# Side-chain choices in a nanobody against the UPF0235 protein AJ81_00340

Our target is AJ81_00340, a small UPF0235 family protein from the Thermotogaceae.

Here is its sequence: MARVRIKVNPGARHESIEVMGDGTIKVGVTAPAVEGKANDAVCELLAKRLSLRKSDVKIVAGKTSKLKQMELPLSLEEIYRRLNRPPESRVVK

And here is the nanobody we start from: QLQLVESGGGLVQAGGSMRLSCAASRNIKGFVLGWHRQAPGKQRELVAKILFDVISYADSVKGRFTISRDNTKNTVYLQMNSLKVEDTAVYYCAAHDLITGRQYWGQGTQVTVSS

The predicted pose of the binder on its target:
């Protein structure tokens, strides 16, 4: 299990995941800035991108903040490796 | 607590090469590691960053500088080739904790490139 720092951009025109210069994972979701909806969208997008079940992706701090910590059943290195891979290499069975 | 100590700076002739080292006081896993520089009268600027196997460079140093690390020695390196007078600066090692967001800096090492 590892924790990562997430910065959420709710109400974006497109879904996106970008690793910022300080290692913060910037996540854009189209869901509105209503706490429950944006948070659910972030979990779903990250689970899909990282090839995890949605139930494995947990917000553990900052549920009402644009800056969150999430807990994932992966090492830090594996998380950032999956985020950095070309789209085809991000598909994990 | 993380302490960072730079070494390897000094005087070098333009066109020459120099390697900087940054020793960390403990395991550097879980940090974004990088080099910044500040020339006299200028703002501190990012030179290079490394996060696991993800590397980025400032445009001004691409193709000339190489960042690397040795996790067994808790050390980050900056290989600087084809040095220019414009590369003269104090070079700082920096670390950003991926979990807490806390930032750590070394004291800096002077690099002087003479024509």
């Amino acid at each position: 299990m590892a924790r990562v720092r997430i910065k959420v951009n709710p109400g974006a025109r497109h879904e996106s995941i970008e690793v910022m210069g300080d290692g913060t994972i910037k996540v854009g979701v189209t869901a509105p800035a209503v706490e429950g909806k944006a948070n659910d969208a972030v979990c779903e997008l990250l689970a899909k991108r990282l090839s995890l079940r949605k139930s494995d992706v947990k917000i553990v701090a900052g549920k009402t903040s644009k800056l969150k910590q999430m807990e994932l059943p992966l090492s830090l290195e594996e998380i950032y490796r999956r985020l950095n891979r070309p789209p085809e290499s991000r598909v994990v069975k | 607590q993380l302490q960072l100590v730079e070494s390897g700076g000094g005087l070098v002739q333009a066109g020459g090469s120099m390697r900087l080292s940054c020793a960390a006081s403990r395991n550097i896993k879980g940090f974004v590691l990088g080099w910044h520089r500040q020339a006299p009268g200028k703002q501190r600027e990012l030179v290079a960053k490394i996060l696991f196997d993800v590397i980025s460079y400032a445009d001004s140093v691409k193709g000339r500088f190489t960042i690397s690390r040795d996790n067994t020695k808790n050390t980050v390196y900056l290989q600087m080739n084809s040095l220019k007078v414009e590369d003269t600066a104090v070079y700082y090692c920096a670390a950003h904790d991926l979990i807490t967001g806390r930032q750590y800096w070394g004291q800096g090492t002077q690099v002087t490139v003479s024509s």

The site spans two kinds of surface. A target helix presents Leu76, Glu77, Tyr80, Arg81 and Asn84. Beside it lie strands carrying Arg5, Val19 and Gly23, and a turn through Gly21 and Asp22. The nanobody meets the helix mainly with its CDR2 loop, while CDR1 and CDR3 reach the turn.

Every structure and binding effect here is computed, not measured. We build each variant on the best design so far, the parent sequence, and compare the two.

## Leu98Lys

We begin in CDR3, where Leu98 rests against target Gly23 and Tyr80. Following Leu98Lys, the nanobody is predicted to bind far less tightly, and no reliable bound arrangement emerges. Lysine puts a charge where leucine offers only hydrocarbon, and burying that charge is probably costly. We keep the leucine.

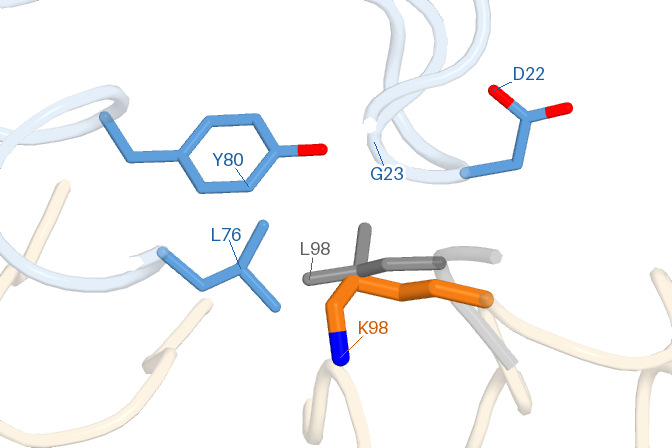
Leu98Lys near target Gly23 and Tyr80, with the old side chain gray, the new one orange and the target's residues blue. Throughout, dashed lines are the polar contacts of just the one model drawn; the description keeps to bonds found in a majority of the models.

## Val32Ile and Val54Ile

Now two valines each gain a carbon. Val32, in CDR1, touches target Asp22, and Val54, in CDR2, touches target Asn84. The bottom line on this pair: predicted binding is about the same, so the parent sequence stays.

Ile32 keeps its partner, Ile54 also reaches target Tyr80, and the backbones of binder Asp97 and Leu98 hydrogen-bond to target Arg5. Notice that extra contacts need not add up to a better design.

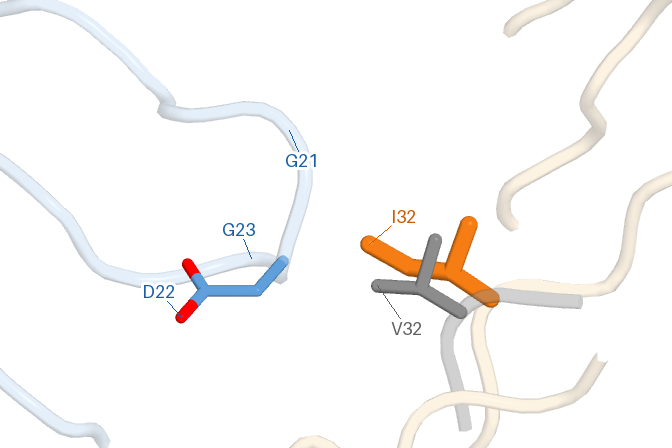
Val32Ile beside target Gly21, Asp22 and Gly23.

## His96Phe

His96, in CDR3, lies against target Asp22. If His96Phe goes ahead, the parent sequence is expected to remain by far the better binder. The variant cannot be placed on the target with confidence. Phenylalanine keeps a ring but gives up histidine's polar nitrogens, which likely makes it a poor neighbor for a carboxylate.

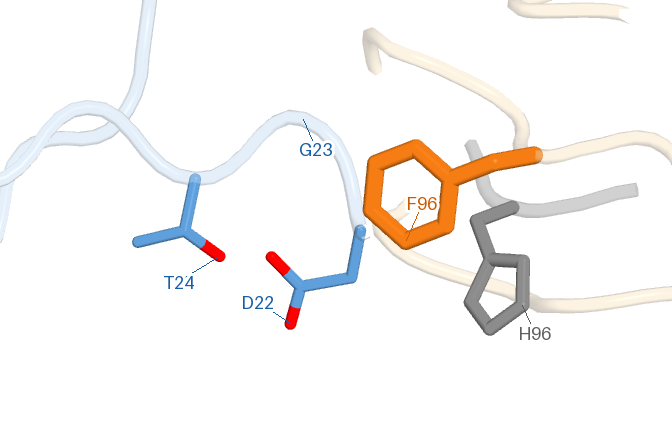
His96Phe with target Asp22, Gly23 and Thr24.

## Phe52His and Ile99Glu

Phe52, in CDR2, sits across target Leu76, Glu77 and Tyr80, while Ile99, in CDR3, makes a backbone hydrogen bond to target Gln69. Following Phe52His and Ile99Glu, modelled binding is much weaker, with no dependable complex to inspect. A smaller, more polar ring may cover the helix poorly, but the new charge could also be responsible.

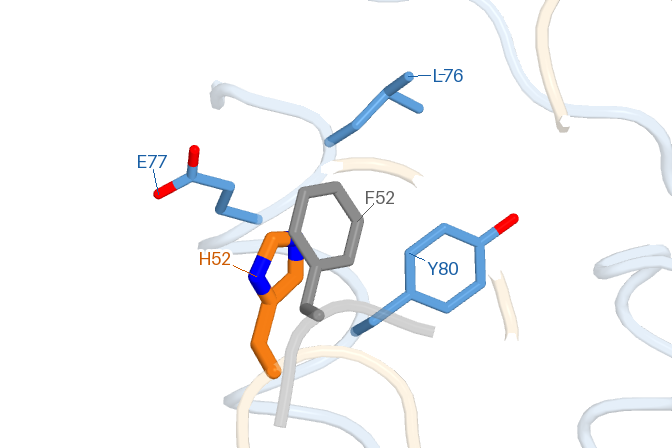
Phe52His against target Leu76, Glu77 and Tyr80.

## Phe52Tyr and Thr100Glu

This time Phe52 gains a hydroxyl at its seat on the helix, and Thr100, a CDR3 residue that only grazes target Arg5, becomes glutamate. The bottom line: poorer predicted binding.

You might expect glutamate to pair with that arginine, but the geometry is too uncertain to show it. We cannot separate the two mutations, and neither is kept.

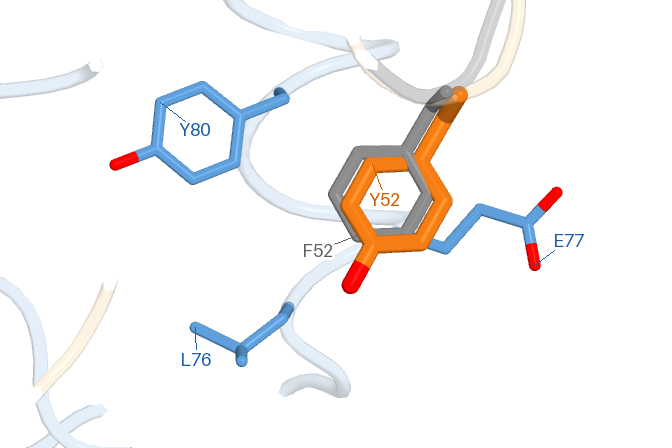
Phe52Tyr alongside target Leu76, Glu77 and Tyr80.

## Gly101Ile

Gly101, further along CDR3, hardly reaches target Arg5. If we make Gly101Ile, the parent sequence is predicted to be the better binder. The variant has no well-defined position on the target. One possibility is that isoleucine, which branches right next to the backbone, fits awkwardly into this part of the loop.

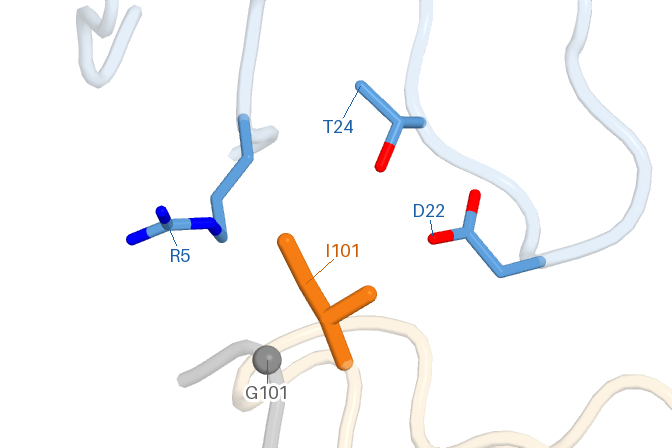
Gly101Ile near target Arg5, Asp22 and Thr24.

## His96Asn

We return to binder His96 and its contact with target Asp22. Following His96Asn, the nanobody is predicted to bind more tightly, and this becomes our parent sequence.

Asn96 still lies against the aspartate, and over in CDR2, Asp53 gains a salt bridge to target Arg81. Compare phenylalanine at the same position. A compact, polar amide seems to suit the acidic turn, and it may let the neighboring loops settle differently.

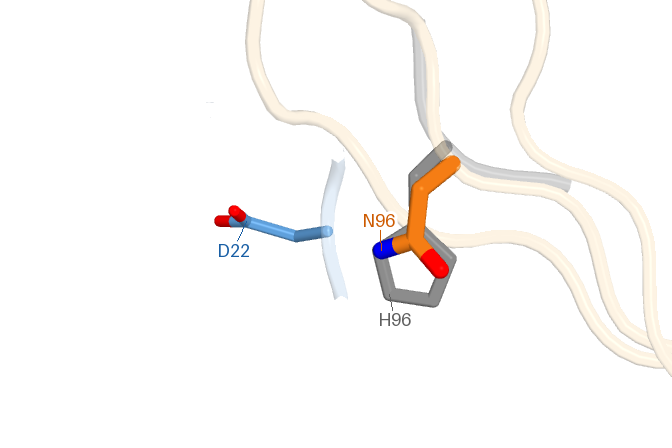
His96Asn next to target Asp22.

## Gly101Tyr

With Asn96 in place, we put tyrosine at binder Gly101, which only brushes target Arg5. The bottom line on Gly101Tyr: computed binding is essentially unaffected, and the mutation is not carried forward.

The tyrosine leans on target Arg5 and hydrogen-bonds to its backbone, while binder Lys49 bonds to the backbone of target Val19. But the Asp53 salt bridge goes, and binder Leu98 loses touch with target Gly23. The gains and losses plausibly cancel.

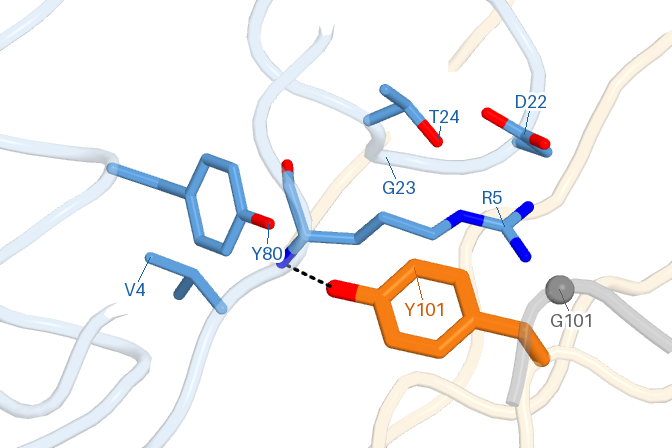
Gly101Tyr among target Arg5, Asp22, Gly23 and Thr24.

## Val32Asp and Thr100Leu

Both of these binder positions make only light contact, Val32 with target Gly21 through Gly23 and Thr100 with target Arg5. If Val32Asp and Thr100Leu go ahead, the parent sequence is expected to bind far better than the variant.

No convincing complex is found. Repulsion between the new aspartate and target Asp22 is a reasonable guess, although the leucine may contribute.

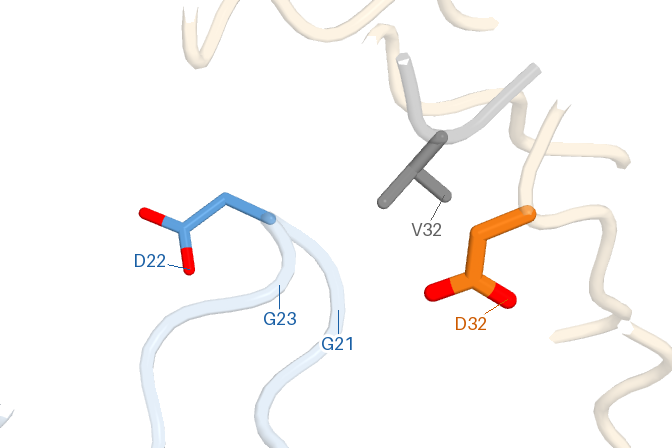
Val32Asp facing target Gly21, Asp22 and Gly23.

## Val54Tyr and Gly101Gln

Next we enlarge binder Val54, which touches target Asn84, and Gly101, at the fringe of target Arg5. Following Val54Tyr and Gly101Gln, the nanobody is predicted to bind less tightly.

Yet Tyr54 contacts target Val19, Tyr80, Leu83 and Asn84, and both it and binder Lys49 hydrogen-bond to the Val19 backbone. Gln101 meets target Arg5, and binder Asp53 is no longer close to the like charge of target Glu77. These contacts look favorable and do not explain the result.

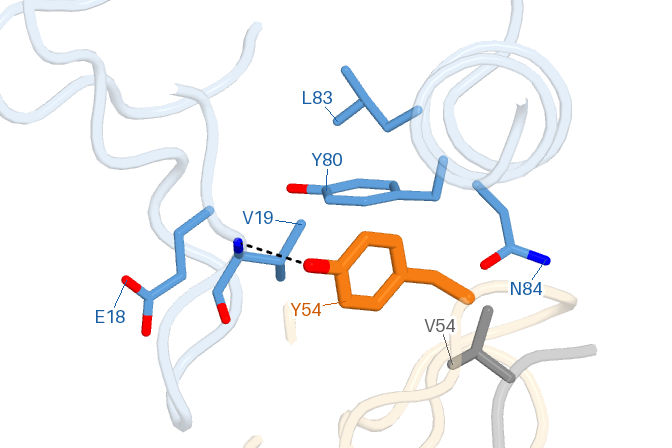
Val54Tyr with target Val19, Tyr80, Leu83 and Asn84.

## Leu51Arg and Phe52Tyr

These CDR2 neighbors both press on target Tyr80, and Phe52 also covers target Leu76 and Glu77. The bottom line on changing them to arginine and tyrosine: much poorer predicted binding, with no trustworthy fit to the target. Both mutations add polarity to a largely hydrophobic contact, which is a likely cause, though we cannot divide the blame.

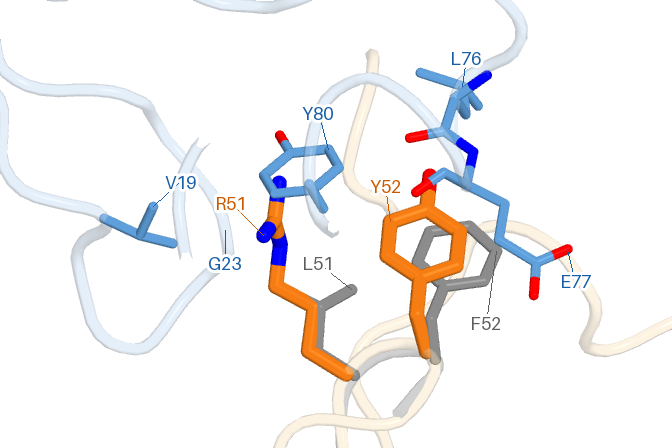
Leu51Arg and Phe52Tyr, overlaid on the parent's pose, near target Val19, Leu76, Glu77 and Tyr80.

## Val54Ile and Gly101Tyr

Here two mutations we have seen come together, at binder Val54, against target Asn84, and Gly101, just within reach of target Arg5. If both go ahead, the parent sequence is predicted to be outperformed, so we carry both forward alongside Asn96.

Ile54 spans target Tyr80 and Asn84. Tyr101 hydrogen-bonds to the backbone of target Arg5 and lies against Arg5, Asp22 and Gly23, while binder Leu98 gives up its contact with that glycine. Since Gly101Tyr alone is neutral on the same parent, the isoleucine appears to make the difference, perhaps by filling space along the helix. It may need this context, because its earlier pairing with Val32Ile shows no gain.

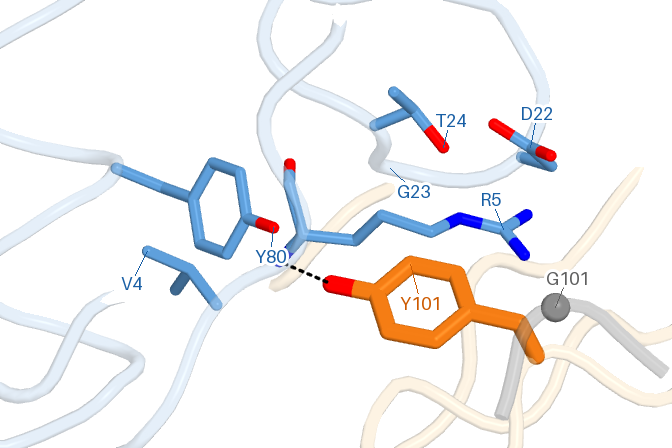
Gly101Tyr beside target Arg5, Asp22, Gly23 and Tyr80.

## Lys49Leu and Phe52His

In CDR2, Lys49 skims target Val19, Met20 and Gly21, and Phe52 covers target Leu76, Glu77 and Tyr80. Following Lys49Leu and Phe52His, the nanobody is expected to bind far less tightly, and its placement becomes uncertain.

Histidine at 52 again accompanies a large loss. That suggests the hydrophobic ring matters, but each time a second mutation comes with it.

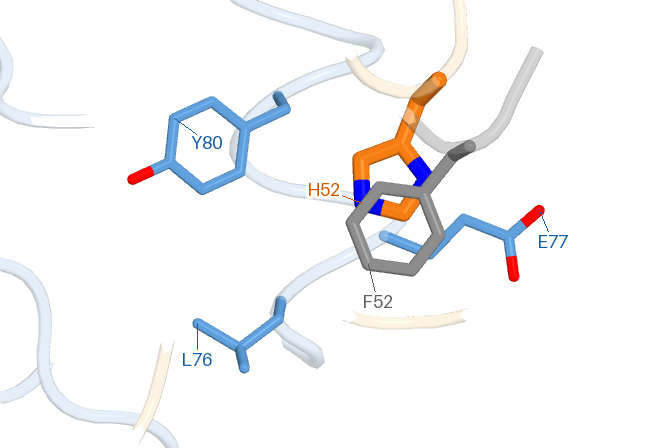
Phe52His by target Leu76, Glu77 and Tyr80.

## Val32Tyr and Leu51Arg

Binder Val32 sits at the edge of target Gly21 through Gly23, and Leu51 rests on target Tyr80. The bottom line on Val32Tyr with Leu51Arg: far poorer computed binding, and no clear bound structure. Tyrosine could crowd the turn, arginine could spoil the hydrophobic packing on the helix, or both could happen.

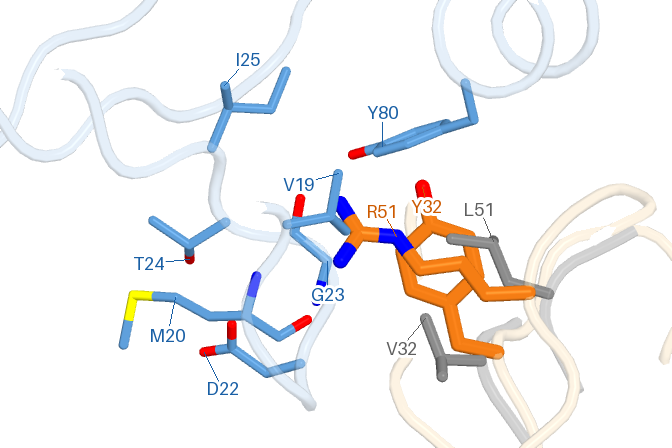
Val32Tyr and Leu51Arg, superposed on the parent's pose, with target Val19, Asp22, Gly23 and Tyr80.

## Leu98His and Tyr101Lys

In CDR3, Leu98 touches target Tyr80, while Tyr101 bonds to the backbone of target Arg5 and contacts Arg5, Asp22 and Gly23. If Leu98His and Tyr101Lys go ahead, the parent sequence is predicted to stay well ahead, by a large margin.

We have no reliable contacts to read. Histidine may weaken a nonpolar contact, and lysine would bring a positive charge toward the target's arginine.

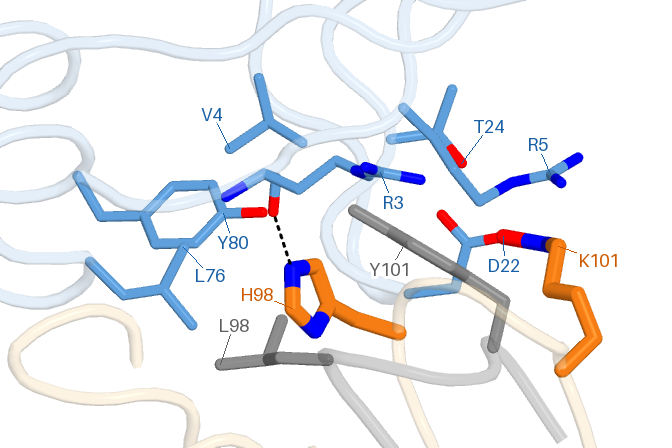
Leu98His and Tyr101Lys near target Arg5, Asp22, Leu76 and Tyr80.

## Phe52Tyr and Asn96Tyr

Now tyrosine replaces both binder Phe52, on target Leu76, Glu77 and Tyr80, and binder Asn96, on target Asp22. Following these mutations, modelled binding is weaker, and we keep neither.

Both tyrosines retain those partners, and Tyr96 adds a hydrogen bond to target Arg5. Meanwhile, binder Tyr101 trades its bond to the Arg5 backbone for one to target Gln69, and binder Lys49 and Ile54 reach target Gly21 and Val19, respectively. Bulk at 96 may disturb CDR3, but the contacts leave the cause open.

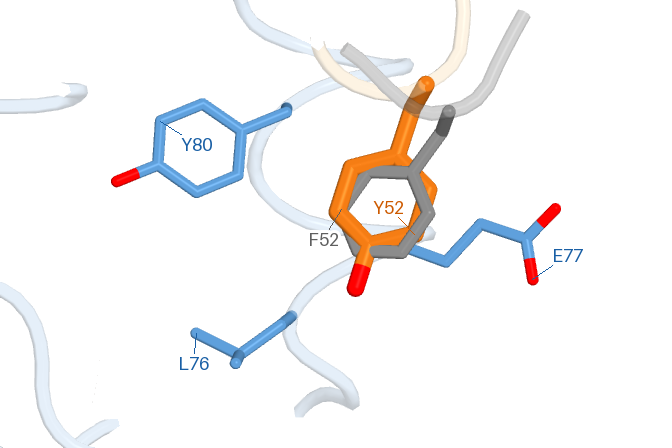
Phe52Tyr with target Leu76, Glu77 and Tyr80.

## Gly30Asp and Leu51Met

Gly30, in CDR1, has no consistent contact with the target, and binder Leu51 lies on target Tyr80. The bottom line on Gly30Asp with Leu51Met: greatly improved predicted binding, and a new parent sequence.

Asp30 now touches target Leu76, and Met51 keeps the contact with Tyr80. Methionine is hydrophobic but unbranched, so it may mold to the ring better than leucine. Aspartate may extend the interface or steady CDR1. This variant alone cannot tell us which matters more.

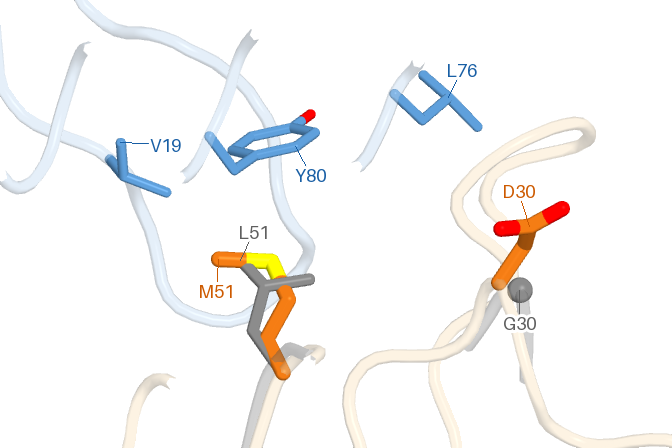
Gly30Asp and Leu51Met near target Val19, Leu76 and Tyr80.

## Met51Leu and Asn96Phe

Here binder Met51, on target Tyr80, returns to leucine, and Asn96, on target Asp22, becomes phenylalanine. If these go ahead, the parent sequence is expected to be much the better binder.

Both new residues keep those partners. Binder Lys49 and Asp53 gain hydrogen bonds to target Gly21 and Asn84, respectively, but binder Leu98 comes off Tyr80. The loss fits what His96Phe suggests about a nonpolar ring beside the aspartate, although removing methionine may cost something too.

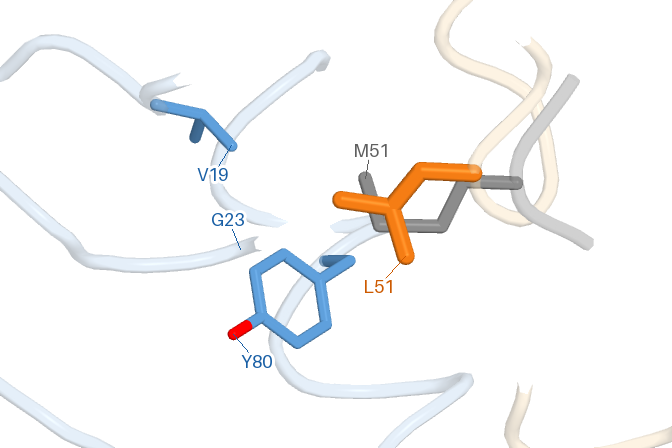
Met51Leu beside target Val19, Gly23 and Tyr80.

## Val32Arg

Binder Val32 makes only glancing contact with target Gly21, Asp22 and Gly23. Following Val32Arg, the nanobody is predicted to bind less tightly, so valine stays.

Arg32 lies against target Gly21 and hydrogen-bonds to its backbone, and binder Tyr101 picks up contact with target Asp22. No salt bridge to that aspartate appears, so the arginine may give up water without enough in return.

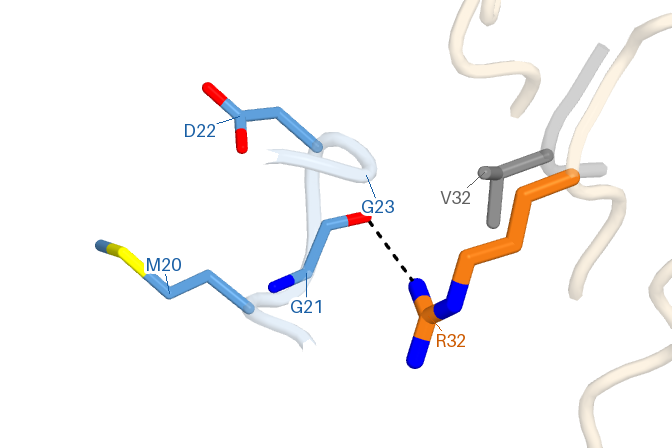
Val32Arg alongside target Met20, Gly21, Asp22 and Gly23.

## What this target wants from a binder

The best design carries Gly30Asp, Leu51Met, Val54Ile, His96Asn and Gly101Tyr. It is predicted to bind far better than the starting nanobody, and its interface is modelled with confidence.

Here is its sequence: QLQLVESGGGLVQAGGSMRLSCAASRNIKDFVLGWHRQAPGKQRELVAKIMFDIISYADSVKGRFTISRDNTKNTVYLQMNSLKVEDTAVYYCAANDLITYRQYWGQGTQVTVSS

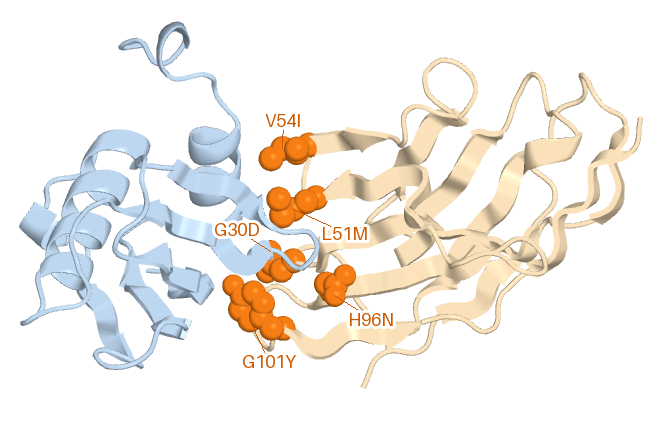
The whole final complex, with the target pale blue, the binder pale orange and the side chains that differ from the start as orange spheres.

So what do the predictions favor? First, a hydrophobic cluster around target Tyr80, supplied by binder Met51, Phe52, Ile54 and Leu98. Phe52 extends that coverage to target Leu76 and Glu77, and Ile54 to target Asn84. Binder Asp30 adds a contact with Leu76, and it shares the credit for the largest gain with Met51.

Second, they favor a small, polar residue at binder position 96, facing target Asp22, and a modest nonpolar one such as valine at 32. Tyrosine at 101 reaches the backbone of target Arg5, and is favored in combination with Ile54.

They argue against lysine at 98, phenylalanine at 96, isoleucine at 101 and arginine at 32, each tested alone. With less certainty, because the mutations come in pairs, they also argue against arginine at 51, more polar rings at 52, and aspartate or tyrosine at 32. And several variants add hydrogen bonds without improving predicted binding, so preserve the packing around target Tyr80 before you reach for new contacts.